# Fitting a minibinder to a helical face of ferredoxin

A helical surface rich in glutamate, lysine and arginine poses an awkward chemical problem: its charged groups are comfortable in water, and a binder must compensate for any water it displaces. The target here, ferredoxin, presents such a surface to a 69-residue minibinder. All structures and binding effects described are computed, not measured in a laboratory.

Target sequence: MNVNHFLQTHPQNLTNIEGLTACIKSCYACSEACTLCADACLAEEEVARLRRCIRTCLDCAAICEVTGQVVARQTEVNPKLLRAQLEACATACNICAMECESHAEHHEHCQLCAKSCRACEKACQELLTTL

Starting binder sequence: NSNLSPAERERAIRAAMAEIVREAEQIVAADPTEDSQKLLRILRFNQEDYDDPAFALRVMQQLLAEYLQ

Co-folded model of the target and the binder:
């Protein structure tokens, strides 16, 4: 998806297109990774040991999807709402990253998901510093 | 330190990461709980982040600080 190009065409002449692009792309990528990881965890023989990982991936997937949508909406931004959503997403990404990292040695899908969550956590935190 | 070259900065970051991992290893040796072993695994995973070592160091510092509170 050409998020950067879409933002460049926005009628309001957006600033920080780089930070917005990174955050939007990271949020959708993280939602996808968390969805795939949660399902892969369900297929493992050690599924009971992965219960928390599944739960945190499901939470993170939902929160990241909504966050990508909210950040993409640059018309009439409410900064209080945007800040609150980015903080929640960074928190969800941090929690999910920690959980997936703890399983990464034995489950490659957890390793991949953890990297996506850390990228999204970073992008949310960096965008927050510009508000 | 603001006077460091990029290579010197990376070496300083890697040294700080190694110190955090050594501290976690001591924690596990003294009290090998599930939580302390999980901490060490997470720190070692982030230590291997070559894309953004400064961010990884900040993650590791926060993880250790939260564990110790």

Each variant mutates the best binder so far, called the reference, and is compared with it.

## The contact faces of helices 2 and 3

Val59Trp replaces a helix 3 valine that only grazes target Arg118. The change seems to hurt predicted binding badly. No reliable binding arrangement emerges, so there are no new contacts to inspect, but the indole may be too bulky for this spot.

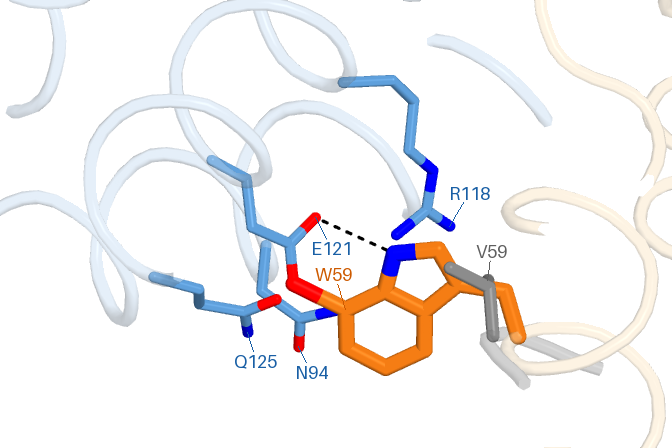
Val59Trp near target Asn94, Arg118, Glu121 and Gln125, with the old side chain gray, the new one orange and target residues blue. Only one of the repeated predictions is pictured each time, with dashes for its possible hydrogen bonds; the text goes by what most predictions agree on, which may be fewer bonds.

Phe45His alters a helix 2 ring that lies against target Glu101, Ala104, Gln111, Ala114 and Lys115. Relative to the reference, it makes the modelled interaction weaker. Histidine keeps only the Glu101 contact, suggesting that a smaller, more polar ring covers this patch poorly.

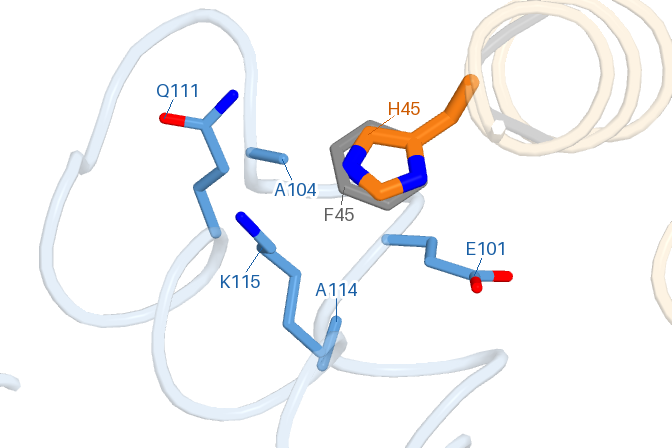
Phe45His with target Glu101, Ala104, Gln111, Ala114 and Lys115.

Ile42Gln puts an amide on helix 2 where isoleucine meets target Met98, Glu101 and Ser102. Predicted binding suffers. Glutamine hydrogen-bonds to the Met98 backbone and still touches Glu101, but the bond probably does not repay the lost nonpolar packing.

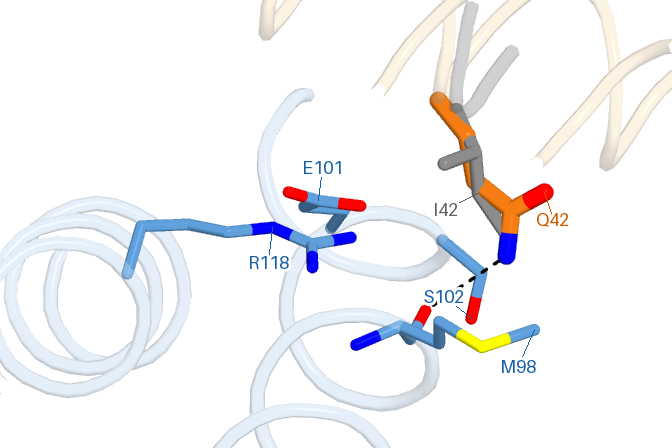
Ile42Gln with target Met98, Glu101, Ser102 and Arg118.

Phe55Arg + Val59Ala changes two helix 3 residues: a ring resting on target Arg118, Glu121 and Lys122, and the valine beside Arg118. The pair appears to hurt greatly in the prediction, and the binder cannot be placed with confidence. Arginine may be repelled by the target's positive side chains, though neither mutation is tested alone.

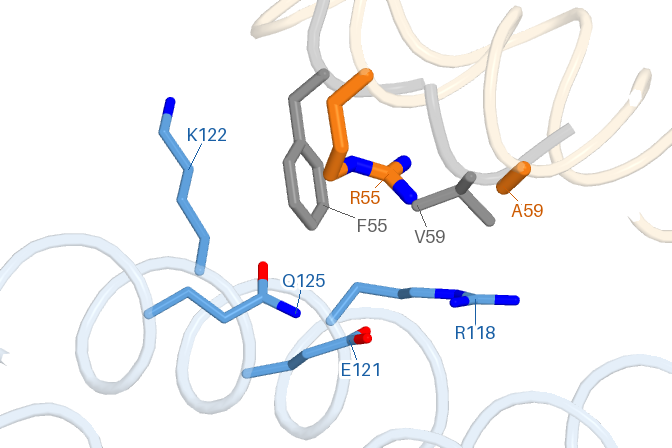
Phe55Arg + Val59Ala with target Arg118, Glu121, Lys122 and Gln125.

Val59Asn gives the position that grazes target Arg118 a small polar side chain. It makes the computed interaction stronger, and this variant becomes the reference. Asn59 settles against Arg118, while binder Tyr50 gains a hydrogen bond to target Glu101 and packing with Glu101 and Lys115. These gains plausibly outweigh the contacts lost between binder Phe45 and target Ala114, and between binder Phe55 and target Glu121.

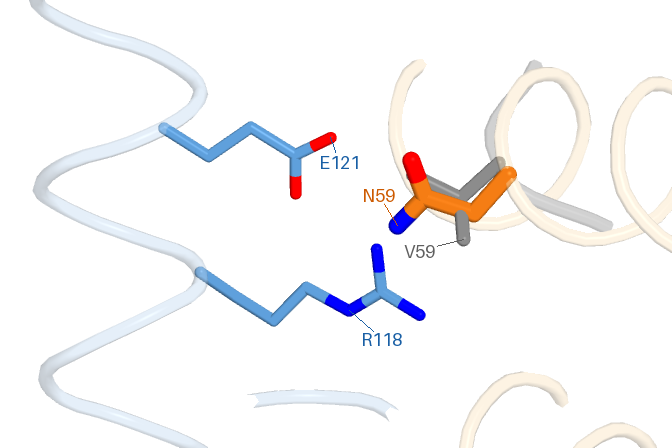
Val59Asn with target Arg118 and Glu121.

## The loop and its flanking helices

Tyr50Gln + Asp52Glu changes the binder's loop. Tyr50 hydrogen-bonds to target Glu101 and lies against it, Lys115 and Arg118, while Asp52 forms a salt bridge with target Lys122. Expected binding suffers. Glu52 keeps the bridge and adds packing, and binder Phe45 regains target Ala114, but Gln50 makes no lasting contact. Losing the tyrosine is the likelier cause, although the pair does not isolate it.

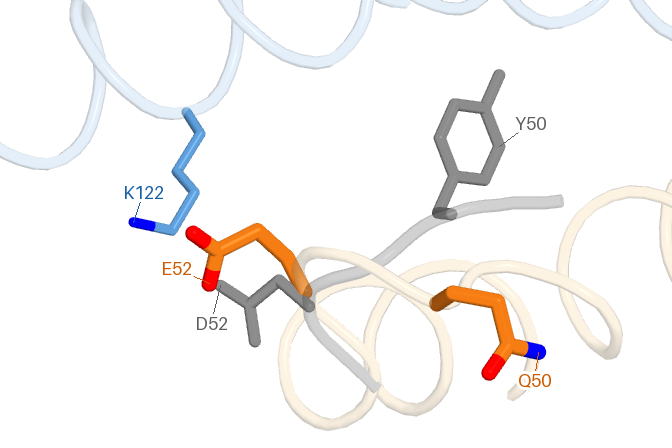
Tyr50Gln + Asp52Glu with target Lys122, the old binder superimposed on the new pose.

Arg41Glu + Phe45Asp puts two acids on helix 2, where Arg41 hydrogen-bonds to the backbone of target Ser102 and Phe45 covers target Glu101, Ala104 and Gln111. The change seems to hurt modelled binding severely, and no dependable complex results. Stripping away the ring and bringing negative charge toward Glu101 could both contribute.

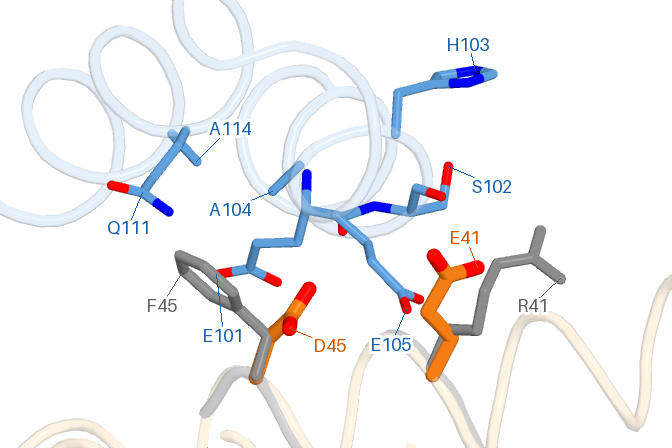
Arg41Glu + Phe45Asp laid onto the earlier design's pose, with target residues including Glu101, Ser102, Ala104 and Gln111.

Phe55Asp exchanges the ring lying on target Arg118 and Lys122 for a short acid. Relative to the reference, the predicted interaction is much weaker, with no trustworthy placement of the binder. Although the charges look complementary, this position probably needs nonpolar surface against the hydrocarbon stems of arginine and lysine.

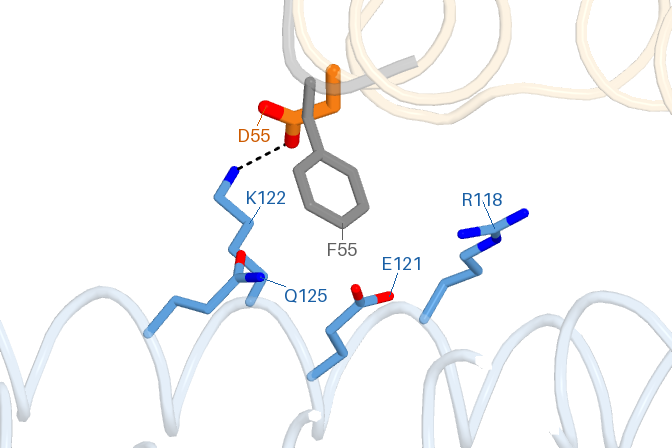
Phe55Asp with target Arg118, Glu121, Lys122 and Gln125.

Glu48Lys + Asp49Asn removes two acids where helix 2 meets the loop. Glu48 has no stable partner on the target, and Asp49 only brushes target Lys115. Computed binding improves, and both mutations are carried forward. The contacts are unchanged and do not explain the gain; a longer-range effect of charge is one possibility.

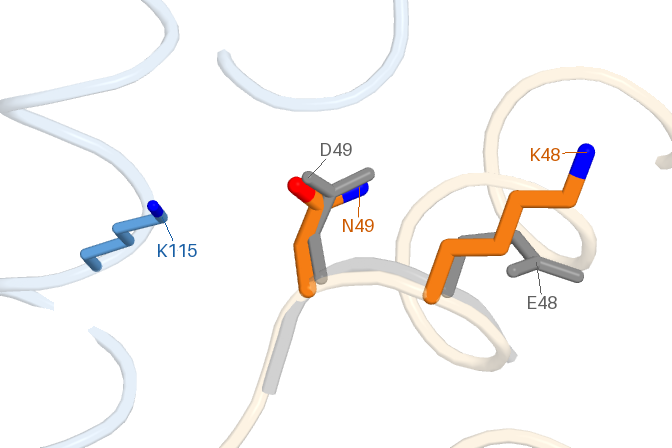
Glu48Lys + Asp49Asn with target Lys115.

Asn46Ala + Arg58Lys replaces two hydrogen-bonding residues: Asn46 on helix 2 bonds to target Glu101, and Arg58 on helix 3 to target Gln125. The change is predicted to hurt. Ala46 falls out of contact and Lys58 scarcely reaches Gln125, although binder Phe55 regains target Glu121. Either lost bond, or both, could be responsible.

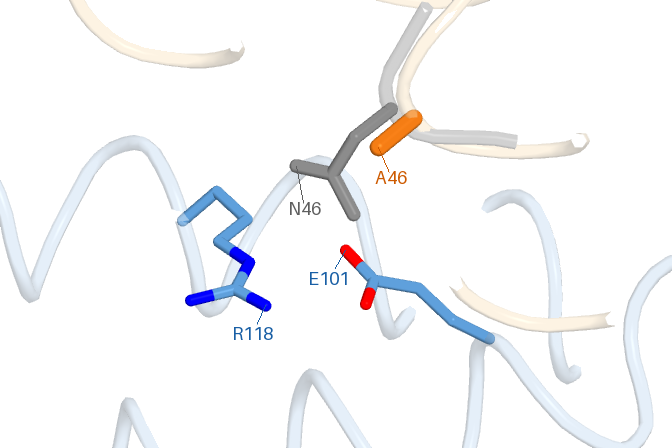
Asn46Ala with target Glu101 and Arg118.

Arg41Phe + Phe45Leu swaps the arginine bonded to the target's Ser102 backbone and the ring covering target Glu101, Ala104 and Gln111. It makes the modelled interaction far weaker. Phe41 meets target Ala104 and Glu105, while Leu45 keeps only Glu101 and Gln111.

Elsewhere, binder Glu34 pairs with target Arg49 and binder Phe55 touches target Glu121, but binder Lys38 leaves target Glu99 and Arg52, and binder Ile42 loses target Met98. This suggests that helix 2 shifts out of its seat.

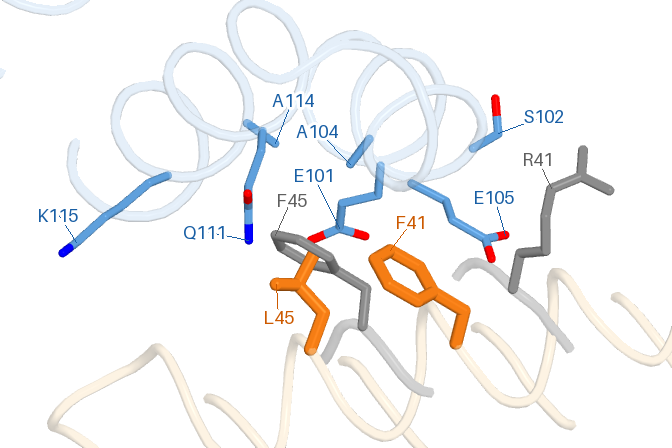
Arg41Phe + Phe45Leu with target residues including Glu101, Ser102, Ala104, Glu105 and Gln111.

## Around target Met98, Glu99 and Ser102

Lys38Arg + Leu63Ala changes a helix 2 lysine that forms a salt bridge with target Glu99, touches Ser102 and sits near the like-charged target Arg52. Leu63, on helix 3, skims target Met98. Predicted binding improves, and both mutations join the reference.

Arg38 and Ala63 keep the same partners. Binder Asn59 gains a hydrogen bond to target Arg118, while binder Ile42 loses target Glu101. A subtle reseating may explain the gain, which cannot be assigned to either mutation.

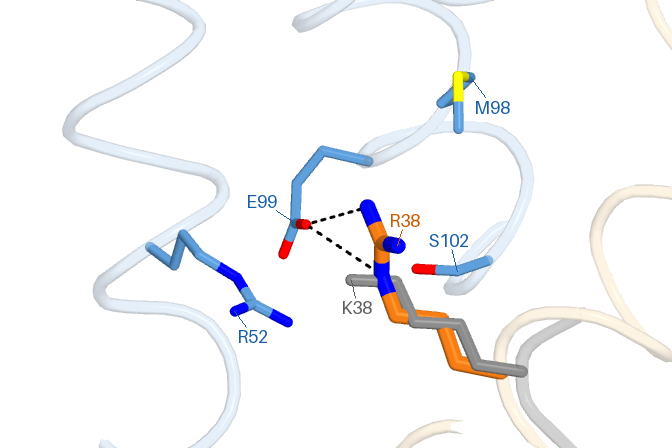
Lys38Arg with target Arg52, Met98, Glu99 and Ser102.

Arg38Gln + Glu66Pro replaces the arginine paired with target Glu99 and a helix 3 glutamate that brushes target Met98. The change seems to hurt computed binding. Gln38 hydrogen-bonds to target Arg52, Glu99 and Ser102, and binder Gln62 to target Asn94, but the salt bridge is gone and Pro66 holds no contact. Lost charge pairing or proline's disruption of the helix may outweigh the new bonds.

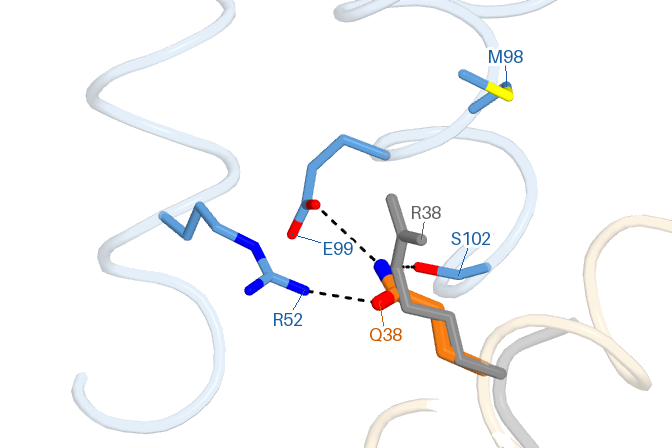
Arg38Gln with target Arg52, Met98, Glu99 and Ser102.

Arg41Leu + Gln62Met replaces the arginine bonded to the target's Ser102 backbone and a helix 3 glutamine in faint contact with target Asn94 and Glu121. The predicted interaction is about as strong as before, and the reference stays. Leu41 rests on Ser102, Met62 has no regular partner, and binder Ile42 regains target Glu101. Added packing may offset the missing hydrogen bond.

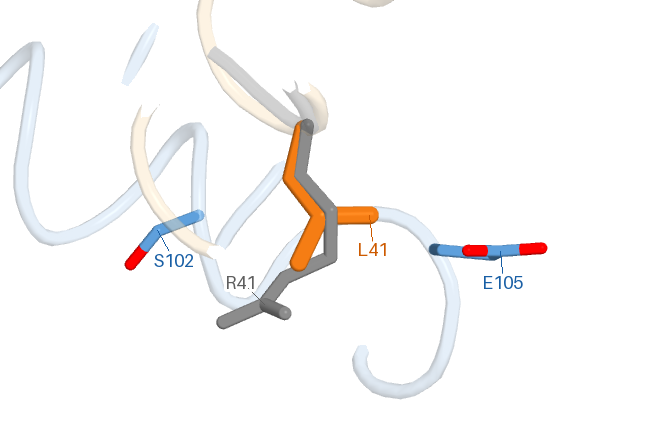
Arg41Leu with target Ser102 and Glu105.

## Along helix 2 and into the loop

Ile42Val + Asn49Phe shortens the side chain on target Met98 and Ser102 and enlarges the loop residue that grazes target Lys115. Modelled binding suffers greatly. Both positions keep their contacts, and binder Ala63 now sits against Met98, so the contacts do not account for the drop.

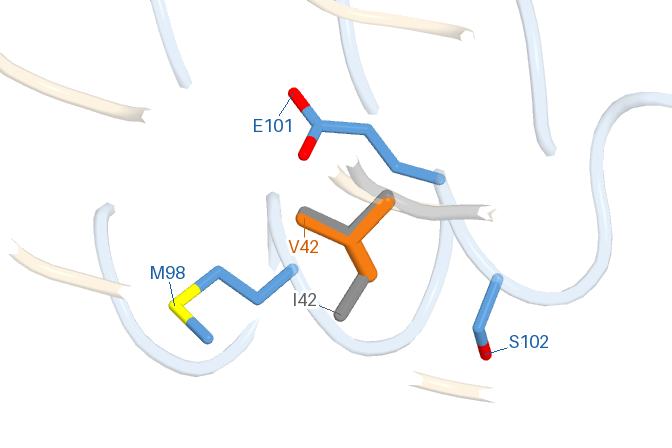
Ile42Val with target Met98, Glu101 and Ser102.

Phe45Arg + Tyr50Trp changes two binder aromatics: Phe45 covers target Glu101, Ala104 and Gln111, and Tyr50 bonds to Glu101 while lying on target Lys115 and Arg118. The pair is predicted to hurt badly. Arg45 retains Glu101 and Ala104 but loses Gln111, and Trp50 finds no steady hold. A larger ring apparently cannot reproduce tyrosine's fit here, though either mutation could drive the loss.

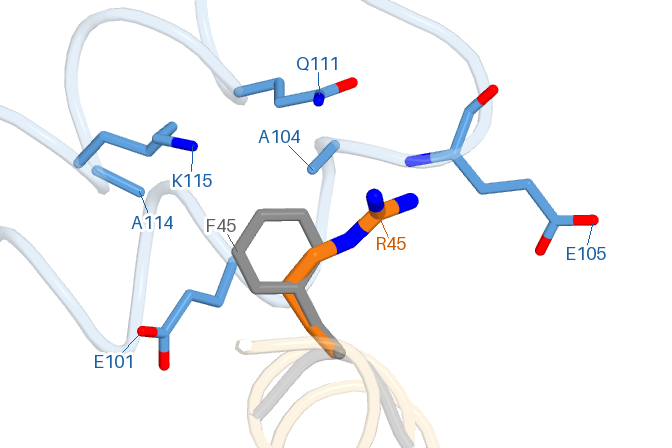
Phe45Arg with target residues including Glu101, Ala104 and Gln111.

Arg38His alone replaces the arginine that pairs with target Glu99, touches Ser102 and lies near target Arg52. Relative to the reference, it makes the computed interaction weaker. His38 touches Glu99 and hydrogen-bonds to Ser102, on which binder Arg41 now also rests. The salt bridge disappears, however, as does the bond from binder Asn59 to target Arg118. A long, positive side chain probably suits this position better than a mostly neutral ring.

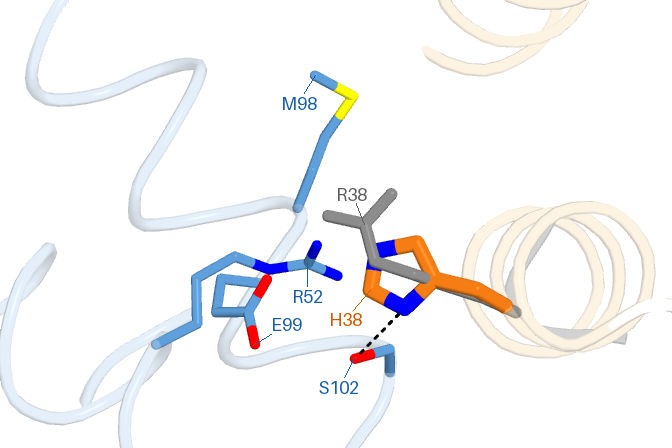
Arg38His with target Arg52, Met98, Glu99 and Ser102.

## The interface as a whole

The best design carries Lys38Arg + Glu48Lys + Asp49Asn + Val59Asn + Leu63Ala. It is predicted to bind far better than the starting binder, and its interface is modelled with confidence.

Final binder sequence: NSNLSPAERERAIRAAMAEIVREAEQIVAADPTEDSQRLLRILRFNQKNYDDPAFALRNMQQALAEYLQ

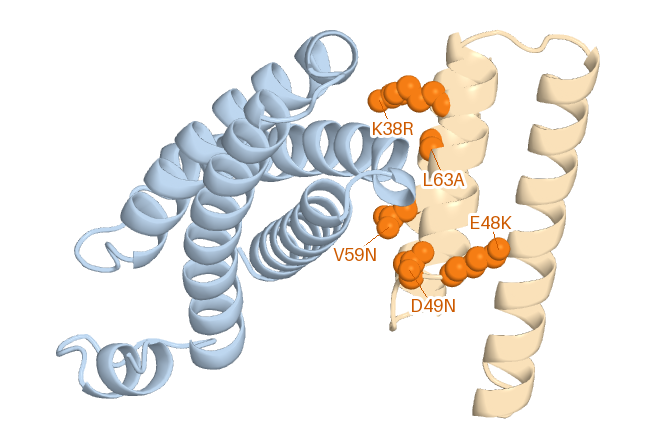
The final complex, with the target pale blue, the binder pale orange and side chains that differ from the start as orange spheres.

The predictions favor nonpolar packing across this charged surface, secured by well-placed polar groups. On binder helix 2, that means isoleucine at 42 against target Met98 and Ser102, and phenylalanine at 45 over target Glu101, Ala104 and Gln111. A long cation at 38 pairs with target Glu99, and Asn46 hydrogen-bonds to Glu101. The backbone bond made by binder Arg41 looks more negotiable.

In the loop and helix 3, they favor tyrosine at 50, which both packs and bonds to target Glu101, and phenylalanine at 55 along target Arg118 and Lys122. An acid at binder 52 maintains the bridge to Lys122, and a small amide at 59 suits Arg118. Replacing the acids at 48 and 49 together is also favored, for unclear reasons.

The predictions argue against charged replacements for the binder's Phe45 and Phe55, great bulk at 59, and trading existing packing or a salt bridge for extra hydrogen bonds.